Biochemist: A leucine on a helix of ribonuclease VapC, from Streptomycetaceae, meets both helices of a 64-residue minibinder, which makes it the landmark of this site.

The target sequence is MAAELFLIDKSAHARILRPGMADVWTATLLRGQVSICPPTEAEILYSSRSPEDYVRVKRLLSDAYSWALVPDDGWSQVLQLQRKLSDAGQLRSAGIVDLLVAVTAMHHGLTVLHYDRDFETLAQHSELKTRWLAEPGSIA

The starting binder is NRELREELLRTFEKYPDIIIGNPKISEVFREALLMFFGGSPVDEVMKVLRKARKMAEEEAKKLQ

Modelled complex:
């Protein structure tokens, strides 16, 4: 069976190295099977507390994840997916970063690894593959 | 550091059930993992990894 490849979002990143979670995901992380895209990296780095913290977090992301670039026509795809959400009355169910993560994952054939039900809503309107980091509601 | 990543992976893959099932061993291995991702010097990470490895080896002997 081919190994599943992941694109991690901010919500899963915040949780993946917690005690217990790290055990589950250690081999997948060390084999390089988890990628991050630039919008998620920027979102995470935005929360840094100092220039030194920014550099430390950037190094951590580089060591933990492979890099998956937003496709050349990514913004066009974001708007197409956003239109589908609007037509379904769910426009506010996904922010712009969530949309960029979704289109990037579909482009590269990656499964979004998350702890945020908004990605399940996006999967209802697309070919997006999703995976909960842990059972919904089982962790904070 | 590719070689250090491979050492971490090799240790986990040799003793996955022991590391997952033993909280003390799991904590020491996780410490090595966090040090690796944090960019700690190779020799510092290897000290902690060897401790986890030794603990897993001793636990494996108890199960024989």
């Amino acid at each position: 069976m081919a190994a599943e490849l992941f694109l991690i979002d901010k919500s899963a990143h915040a949780r993946i190295l917690r005690p217990g979670m790290a055990d589950v995901w250690t081999a997948t992380l060390l084999r390089g099977q988890v990628s991050i895209c630039p919008p998620t990296e920027a979102e995470i780095l935005y929360s840094s507390r100092s220039p030194e913290d920014y550099v430390r977090v950037k190094r951590l992301l580089s060591d933990a994840y492979s890099w998956a670039l937003v496709p050349d026509d990514g913004w066009s795809q974001v708007l197409q997916l956003q239109r589908k959400l609007s037509d379904a009355g769910q426009l506010r169910s996904a922010g712009i970063v969530d949309l960029l993560v979704a289109v990037t994952a579909m482009h590269h054939g990656l499964t979004v690894l998350h702890y945020d039900r908004d990605f399940e809503t996006l999967a209802q309107h697309s070919e997006l593959k999703t995976r909960w980091l842990a059972e919904p509601g089982s962790i904070a | 550091n590719r070689e250090l990543r491979e050492e971490l992976l090799r240790t986990f893959e040799k003793y996955p059930d022991i590391i997952i099932g033993n909280p003390k061993i799991s904590e020491v291995f996780r410490e090595a993992l966090l040090m690796f991702f944090g960019g700690s010097p190779v020799d510092e990470v290897m000290k902690v990894l060897r401790k986890a490895r030794k603990m897993a080896e001793e636990e494996a002997k108890k199960l024989q």

How do they fit together?

Structural biologist: All the structures and binding outcomes here are computed estimates, and none has been measured. Your leucine is target Leu30, contacted by Arg5, Leu8 and Leu9 on the binder's first helix and Leu33 on its second. Nearby, binder Phe37 covers a largely nonpolar patch. Among the polar contacts, binder Ser26 hydrogen-bonds to target Asp23, and binder Glu13 forms a salt bridge with target Arg31. Each step is made on the best design so far, the incumbent, and compared with it.

Biochemist: Is this binder improved by p.Arg30Tyr?

Structural biologist: It appears not; predicted binding worsens. On the binder's second helix, Arg30 hydrogen-bonds to the backbone of target Leu17 and lies against Pro19 and Ala22. Tyrosine leaves the Leu17 loop and sits along target Ala22, Asp23 and Thr26, bonding to Asp23 while binder Ser26 loses its own bond there. Binder Arg5 also loses backbone bonds. The new contacts seem a poor exchange, and the starting design stays.

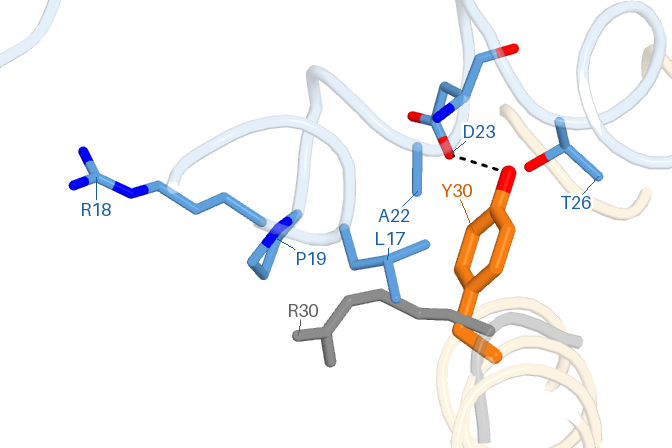
Binder p.Arg30Tyr, with the old side chain gray, the new one orange, and target residues including Leu17, Pro19 and Asp23 blue. Each close-up shows one of several predicted models, with close polar atoms joined by dashes; the text follows the consensus of the predictions, so the two can differ.

Biochemist: What's the binding outcome of p.Leu34Tyr?

Structural biologist: A predicted reduction. Binder Leu34, on the second helix, rests against target Leu17. Tyrosine keeps that contact and bonds to the Leu17 backbone, but binder Arg30 loses its bond there, and Arg5 its bond to target Leu29. The larger ring may fit less comfortably beside the loop.

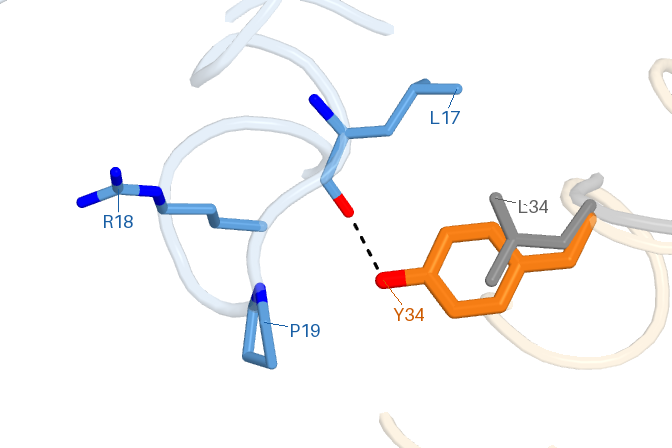
Binder p.Leu34Tyr with target Leu17, Arg18 and Pro19.

Biochemist: In the computational model, does p.Ile20Asn tighten or loosen the complex?

Structural biologist: It loosens the modelled complex. Either side chain at this first-helix position only grazes target Asp23, so the local contacts explain little. Binder Arg5 loses its bond to target Leu29, and asparagine's low helix propensity may also matter.

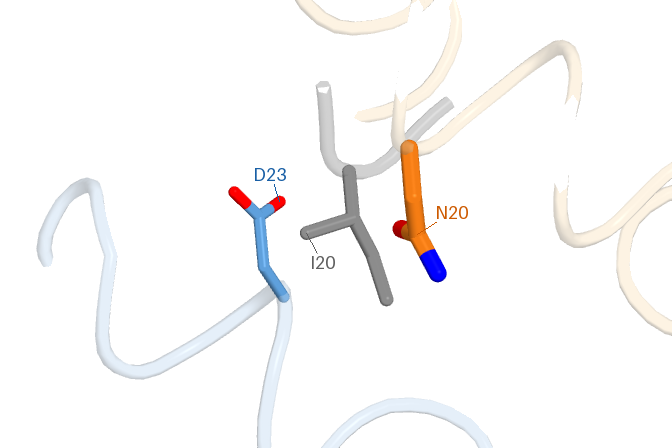
Binder p.Ile20Asn with target Asp23.

Biochemist: Does p.Phe12His + p.Val28Ala raise, lower or preserve binding?

Structural biologist: It raises predicted binding, and this design becomes the incumbent. On the binder's first helix, Phe12 lies against target Thr26 and Ala27; histidine keeps Thr26 and uses its polar ring to bond to the Asp23 backbone. Binder position 28, on the second helix, has no persistent target contact either way. Elsewhere, binder Phe36 and Phe37 gain contact with target Leu30 as Leu8 loses it, and binder Leu33 reaches target Thr26. The substitutions arrive together, so neither can be given the credit.

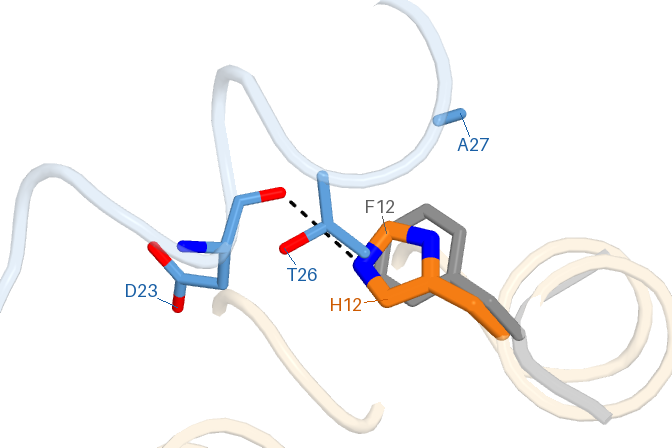
Binder p.Phe12His with target Asp23, Thr26 and Ala27.

Biochemist: Does p.Phe37Asn weaken binding?

Structural biologist: Yes, severely, in the prediction. Binder Phe37, on the second helix, spans target Leu17, Leu29, Leu30, Asp63 and Ala64. With asparagine, the binder cannot be placed reliably, so there are no new contacts to describe. A small polar amide probably cannot replace a broad ring among those leucines.

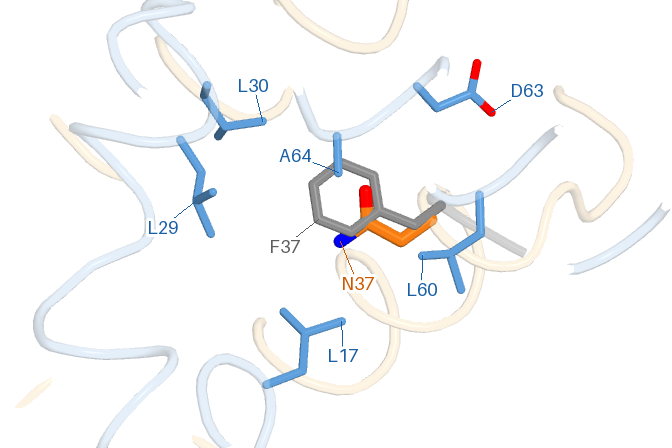
Binder p.Phe37Asn with target Leu17, Leu29, Leu30, Leu60, Asp63 and Ala64.

Biochemist: Does p.Ile20Phe disrupt the binder's association with the target?

Structural biologist: Yes, predicted association is weaker. In the incumbent, Ile20 sits against target Asp23, and phenylalanine does the same. The contacts don't reveal why isoleucine fares better than either a polar or an aromatic replacement.

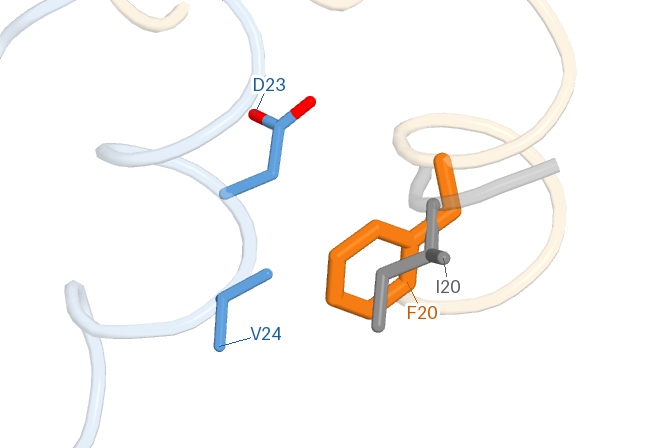
Binder p.Ile20Phe with target Asp23 and Val24.

Biochemist: Now that it carries His12 and Ala28, is the binder improved by p.Arg30Tyr?

Structural biologist: It appears not; predicted binding worsens sharply. Binder Arg30 here bonds to the backbone of target Leu17 and runs alongside Arg18, Pro19 and Ala22. The tyrosine variant yields no trustworthy arrangement of the complex. Losses in both backgrounds suggest that this loop suits a long, flexible hydrogen-bond donor better than a rigid ring.

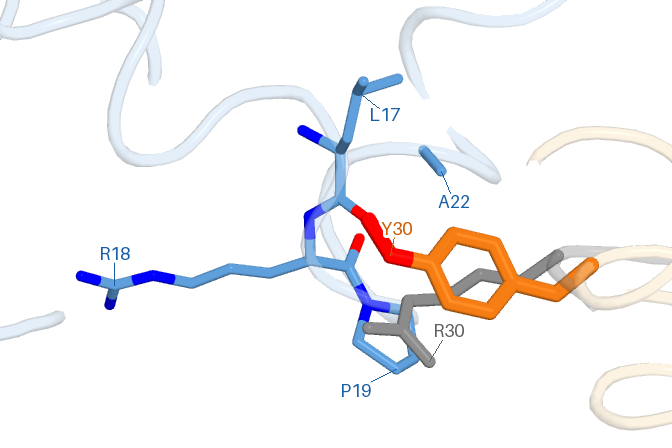
Binder p.Arg30Tyr with target Leu17, Arg18, Pro19 and Ala22.

Biochemist: What's the binding outcome of p.Pro16Lys?

Structural biologist: A predicted improvement, and Lys16 is carried forward. Neither residue touches the target consistently, so the contacts offer no explanation. The position lies in the binder's first helix, however, and proline lacks the backbone amide hydrogen used in helical bonding. Lysine may steady the helix that presents the contacting residues.

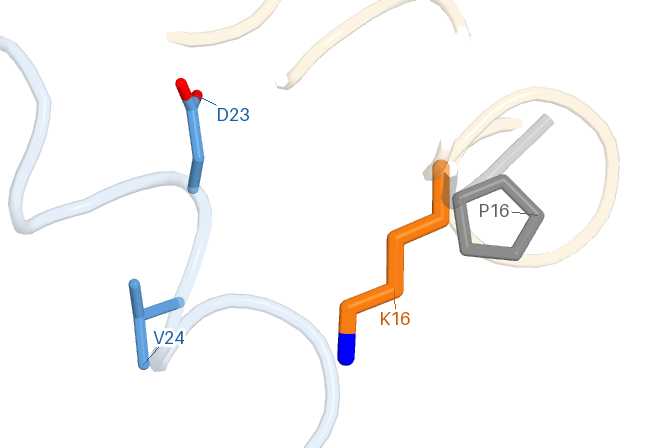
Binder p.Pro16Lys with target Asp23 and Val24.

Biochemist: In the model, does p.Phe36Tyr tighten or loosen the complex?

Structural biologist: Neither; modelled binding is about the same, so the incumbent keeps Phe36. Both rings reach from the binder's second helix to target Leu30, and the added hydroxyl finds no bonding partner on the target. It seems to be tolerated without contributing.

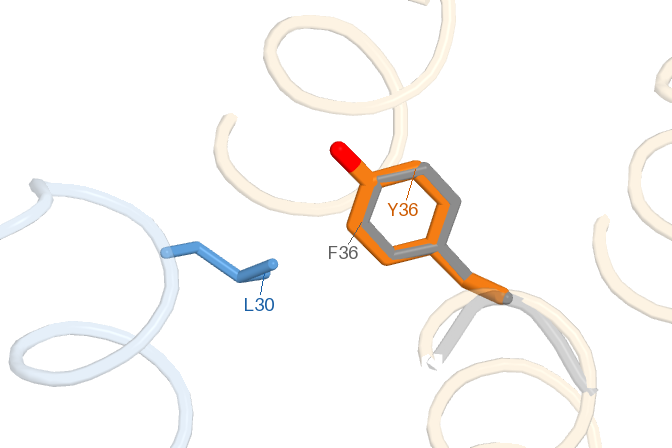
Binder p.Phe36Tyr with target Leu30.

Biochemist: Tell me whether p.Leu9Ser raises, lowers or preserves binding.

Structural biologist: It greatly lowers predicted binding. From the binder's first helix, Leu9 covers target Ala27, Leu30 and Arg31, whereas serine reaches only Leu30. Binder Arg5 regains its bond to the backbone of target Leu29, but that apparently cannot make up for the lost hydrophobic cover.

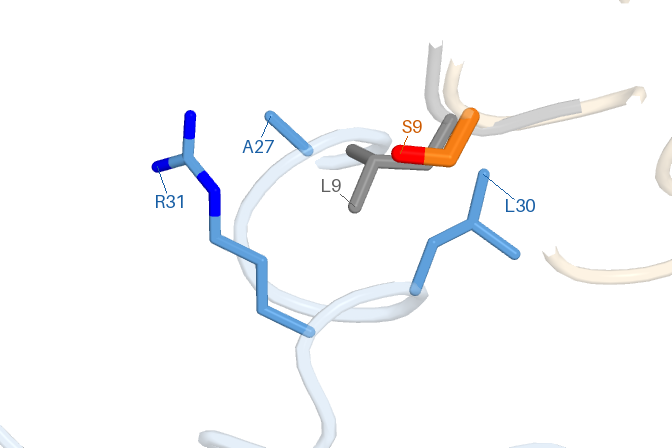
Binder p.Leu9Ser with target Ala27, Leu30 and Arg31.

Biochemist: Does p.Ser26Ile weaken binding?

Structural biologist: Yes, the computed loss is large. Ser26, on the binder's second helix, hydrogen-bonds to target Asp23. Isoleucine touches the aspartate but has no hydroxyl to offer it. The cost could come from covering a charged group with hydrocarbon, from extra bulk, or from both.

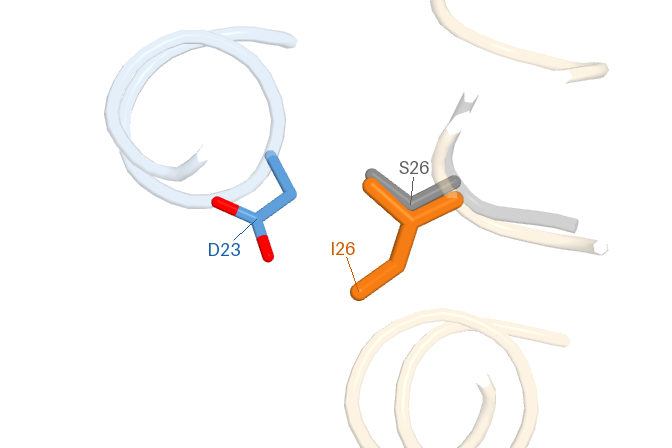
Binder p.Ser26Ile with target Asp23.

Biochemist: Does p.Ser26Val disrupt association?

Structural biologist: Yes, predicted association again suffers badly. Valine also meets target Asp23 without a hydrogen bond. Since it is smaller than isoleucine, the missing polar partner looks the likelier cause, although both residues branch close to the backbone and could crowd the site.

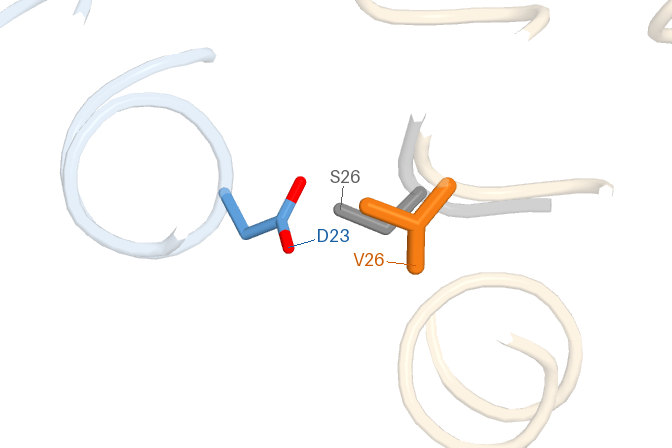
Binder p.Ser26Val with target Asp23.

Biochemist: Is the binder improved by p.Phe36Leu?

Structural biologist: It appears so in the prediction, and Leu36 joins the incumbent. Where phenylalanine leans on target Leu30, leucine only brushes Leu30 and Asp63. The gains come elsewhere: binder Leu8 returns to target Leu30, binder Arg5 bonds to the backbone of target Leu29, and binder His12 settles against target Asp23. A smaller side chain than either aromatic may let the first helix seat better.

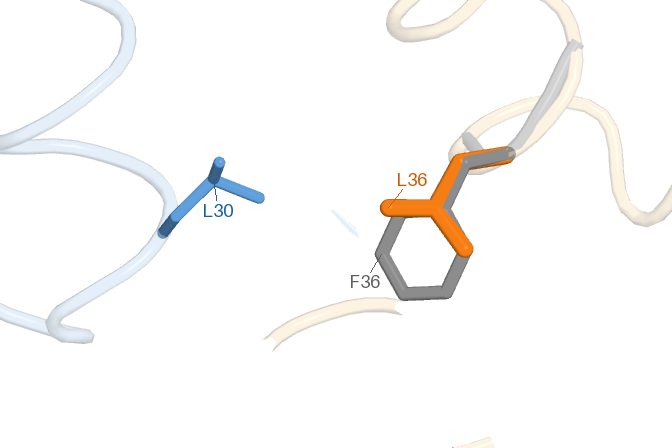
Binder p.Phe36Leu with target Leu30.

Biochemist: What's the outcome of p.Leu34Tyr on this incumbent?

Structural biologist: A reduction in predicted binding, as before. Tyrosine keeps leucine's contact with target Leu17, while binder Ile19 loses contact with target Asp23. This time binder Arg30 retains its backbone bond, so losing that bond cannot explain both results. Leucine may simply be the better shape.

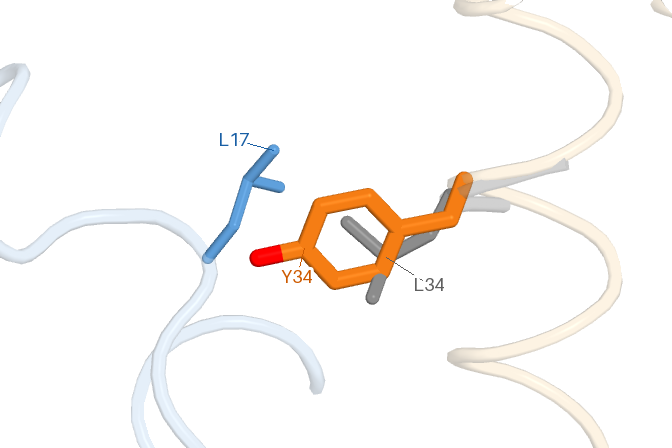
Binder p.Leu34Tyr with target Leu17.

Biochemist: Does p.Phe37Tyr tighten or loosen the modelled complex?

Structural biologist: It loosens it in the model. Binder Phe37 now contacts target Leu17, Leu29, Leu30, Leu60, Asp63 and Ala64. Tyrosine loses Leu29 and Leu60, and binder Arg5 loses its bond to the Leu29 backbone. The hydroxyl is probably unwelcome among the leucines and shifts the ring away from them.

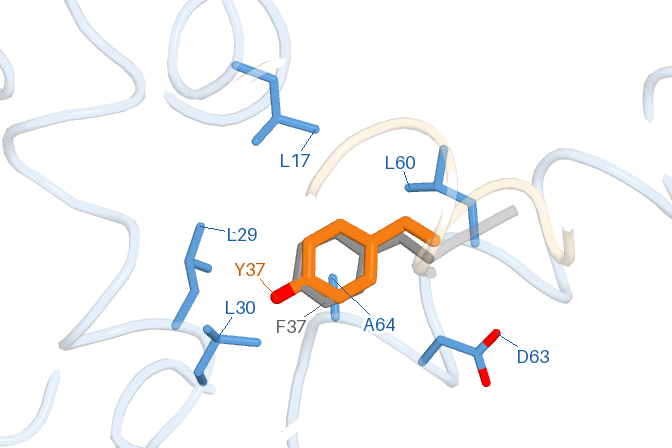
Binder p.Phe37Tyr with target Leu17, Leu29, Leu30, Leu60, Asp63 and Ala64.

Biochemist: Does the reversion p.His12Phe raise, lower or preserve binding?

Structural biologist: It roughly preserves predicted binding, so His12 stays. In this incumbent, histidine lies against target Asp23 and Thr26 without its earlier backbone bond. Phenylalanine keeps those neighbours and adds target Ala27, while binder Ile19 slips off Asp23. Either ring serves here, which cautions against crediting histidine alone for the earlier paired gain.

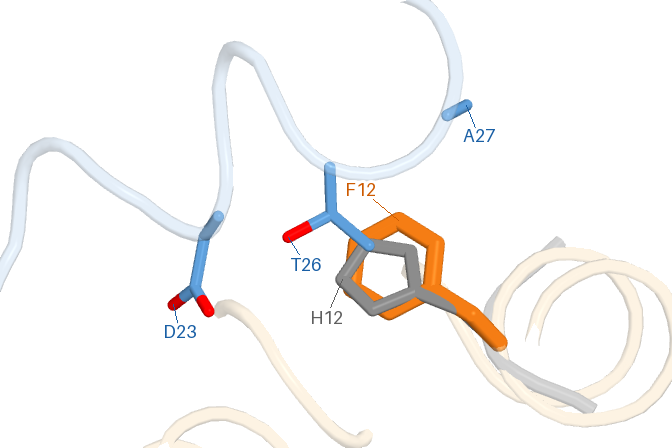
Binder p.His12Phe with target Asp23, Thr26 and Ala27.

Biochemist: Does p.Leu33Gln weaken binding?

Structural biologist: Yes, it is predicted to. Leu33, on the binder's second helix, bridges target Thr26 and Leu30. Glutamine gains a hydrogen bond to Thr26 but gives up Leu30, and binder Ile19 parts from target Asp23. Nonpolar contact with the central leucine seems worth more than the new bond.

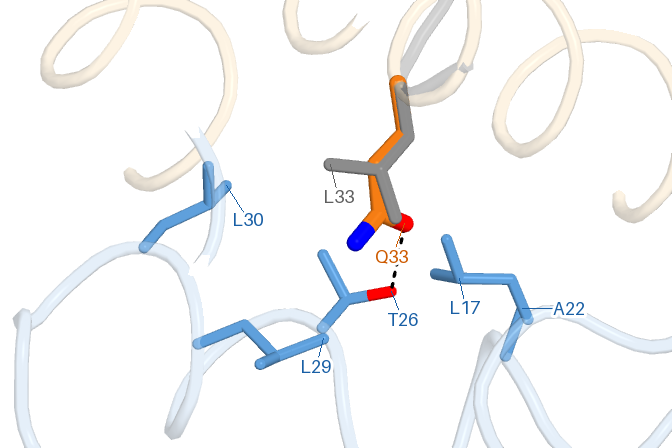
Binder p.Leu33Gln with target residues including Thr26, Leu29 and Leu30.

Biochemist: Does p.His12Arg disrupt association with the target?

Structural biologist: Yes, predicted association falls steeply. Arginine keeps histidine's contacts with target Asp23 and Thr26 and adds a bond to the Asp23 backbone, but forms no salt bridge. Binder Ile19 loses Asp23, though that also happens harmlessly with phenylalanine, so the contacts don't explain the size of the drop. A compact ring may fit where a long, charged chain does not.

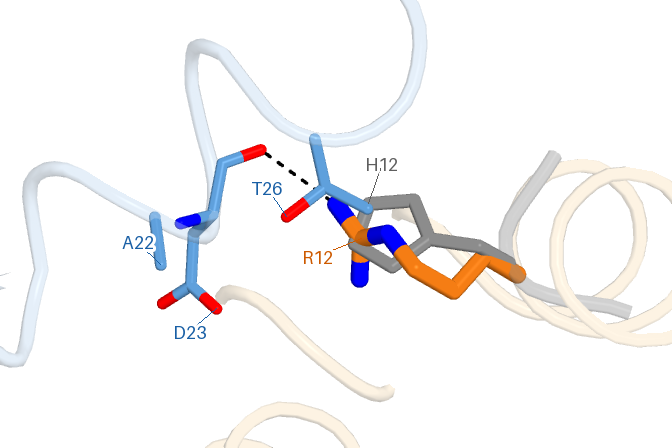
Binder p.His12Arg with target Ala22, Asp23 and Thr26.

Biochemist: Which design comes out best overall?

Structural biologist: The one carrying p.Phe12His + p.Pro16Lys + p.Val28Ala + p.Phe36Leu. Its predicted binding is far better than the starting design's, and its interface is modelled with confidence.

Its sequence is NRELREELLRTHEKYKDIIIGNPKISEAFREALLMLFGGSPVDEVMKVLRKARKMAEEEAKKLQ

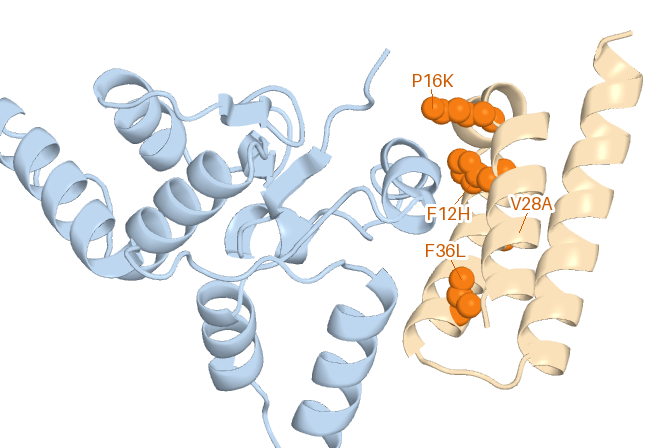
The whole final complex, with the target pale blue, the binder pale orange, and side chains that differ from the start as orange spheres.

Biochemist: So what does this target want from a binder?

Structural biologist: The predictions favor a hydrophobic centre with precisely placed polar partners beside it. Binder Leu9, Leu33 and Phe37 surround target Leu30, with Phe37 reaching into the neighbouring leucine patch, and binder Leu34 covers target Leu17. Target Asp23 is best met by a small hydrogen-bond donor, binder Ser26, and the target's Leu17 loop by the long reach of binder Arg30. Binder Arg5 and Glu13 supply backbone bonds and a salt bridge, though no step tests them directly.

Elsewhere on the binder, the predictions favor histidine or phenylalanine at 12, lysine over proline at 16, isoleucine at 20, and leucine over an aromatic ring at 36. They argue against polar groups at 9, 33 and 37, branched hydrocarbons at 26, tyrosine at 30 or 34, and arginine at 12, even when the substitution brings a new hydrogen bond.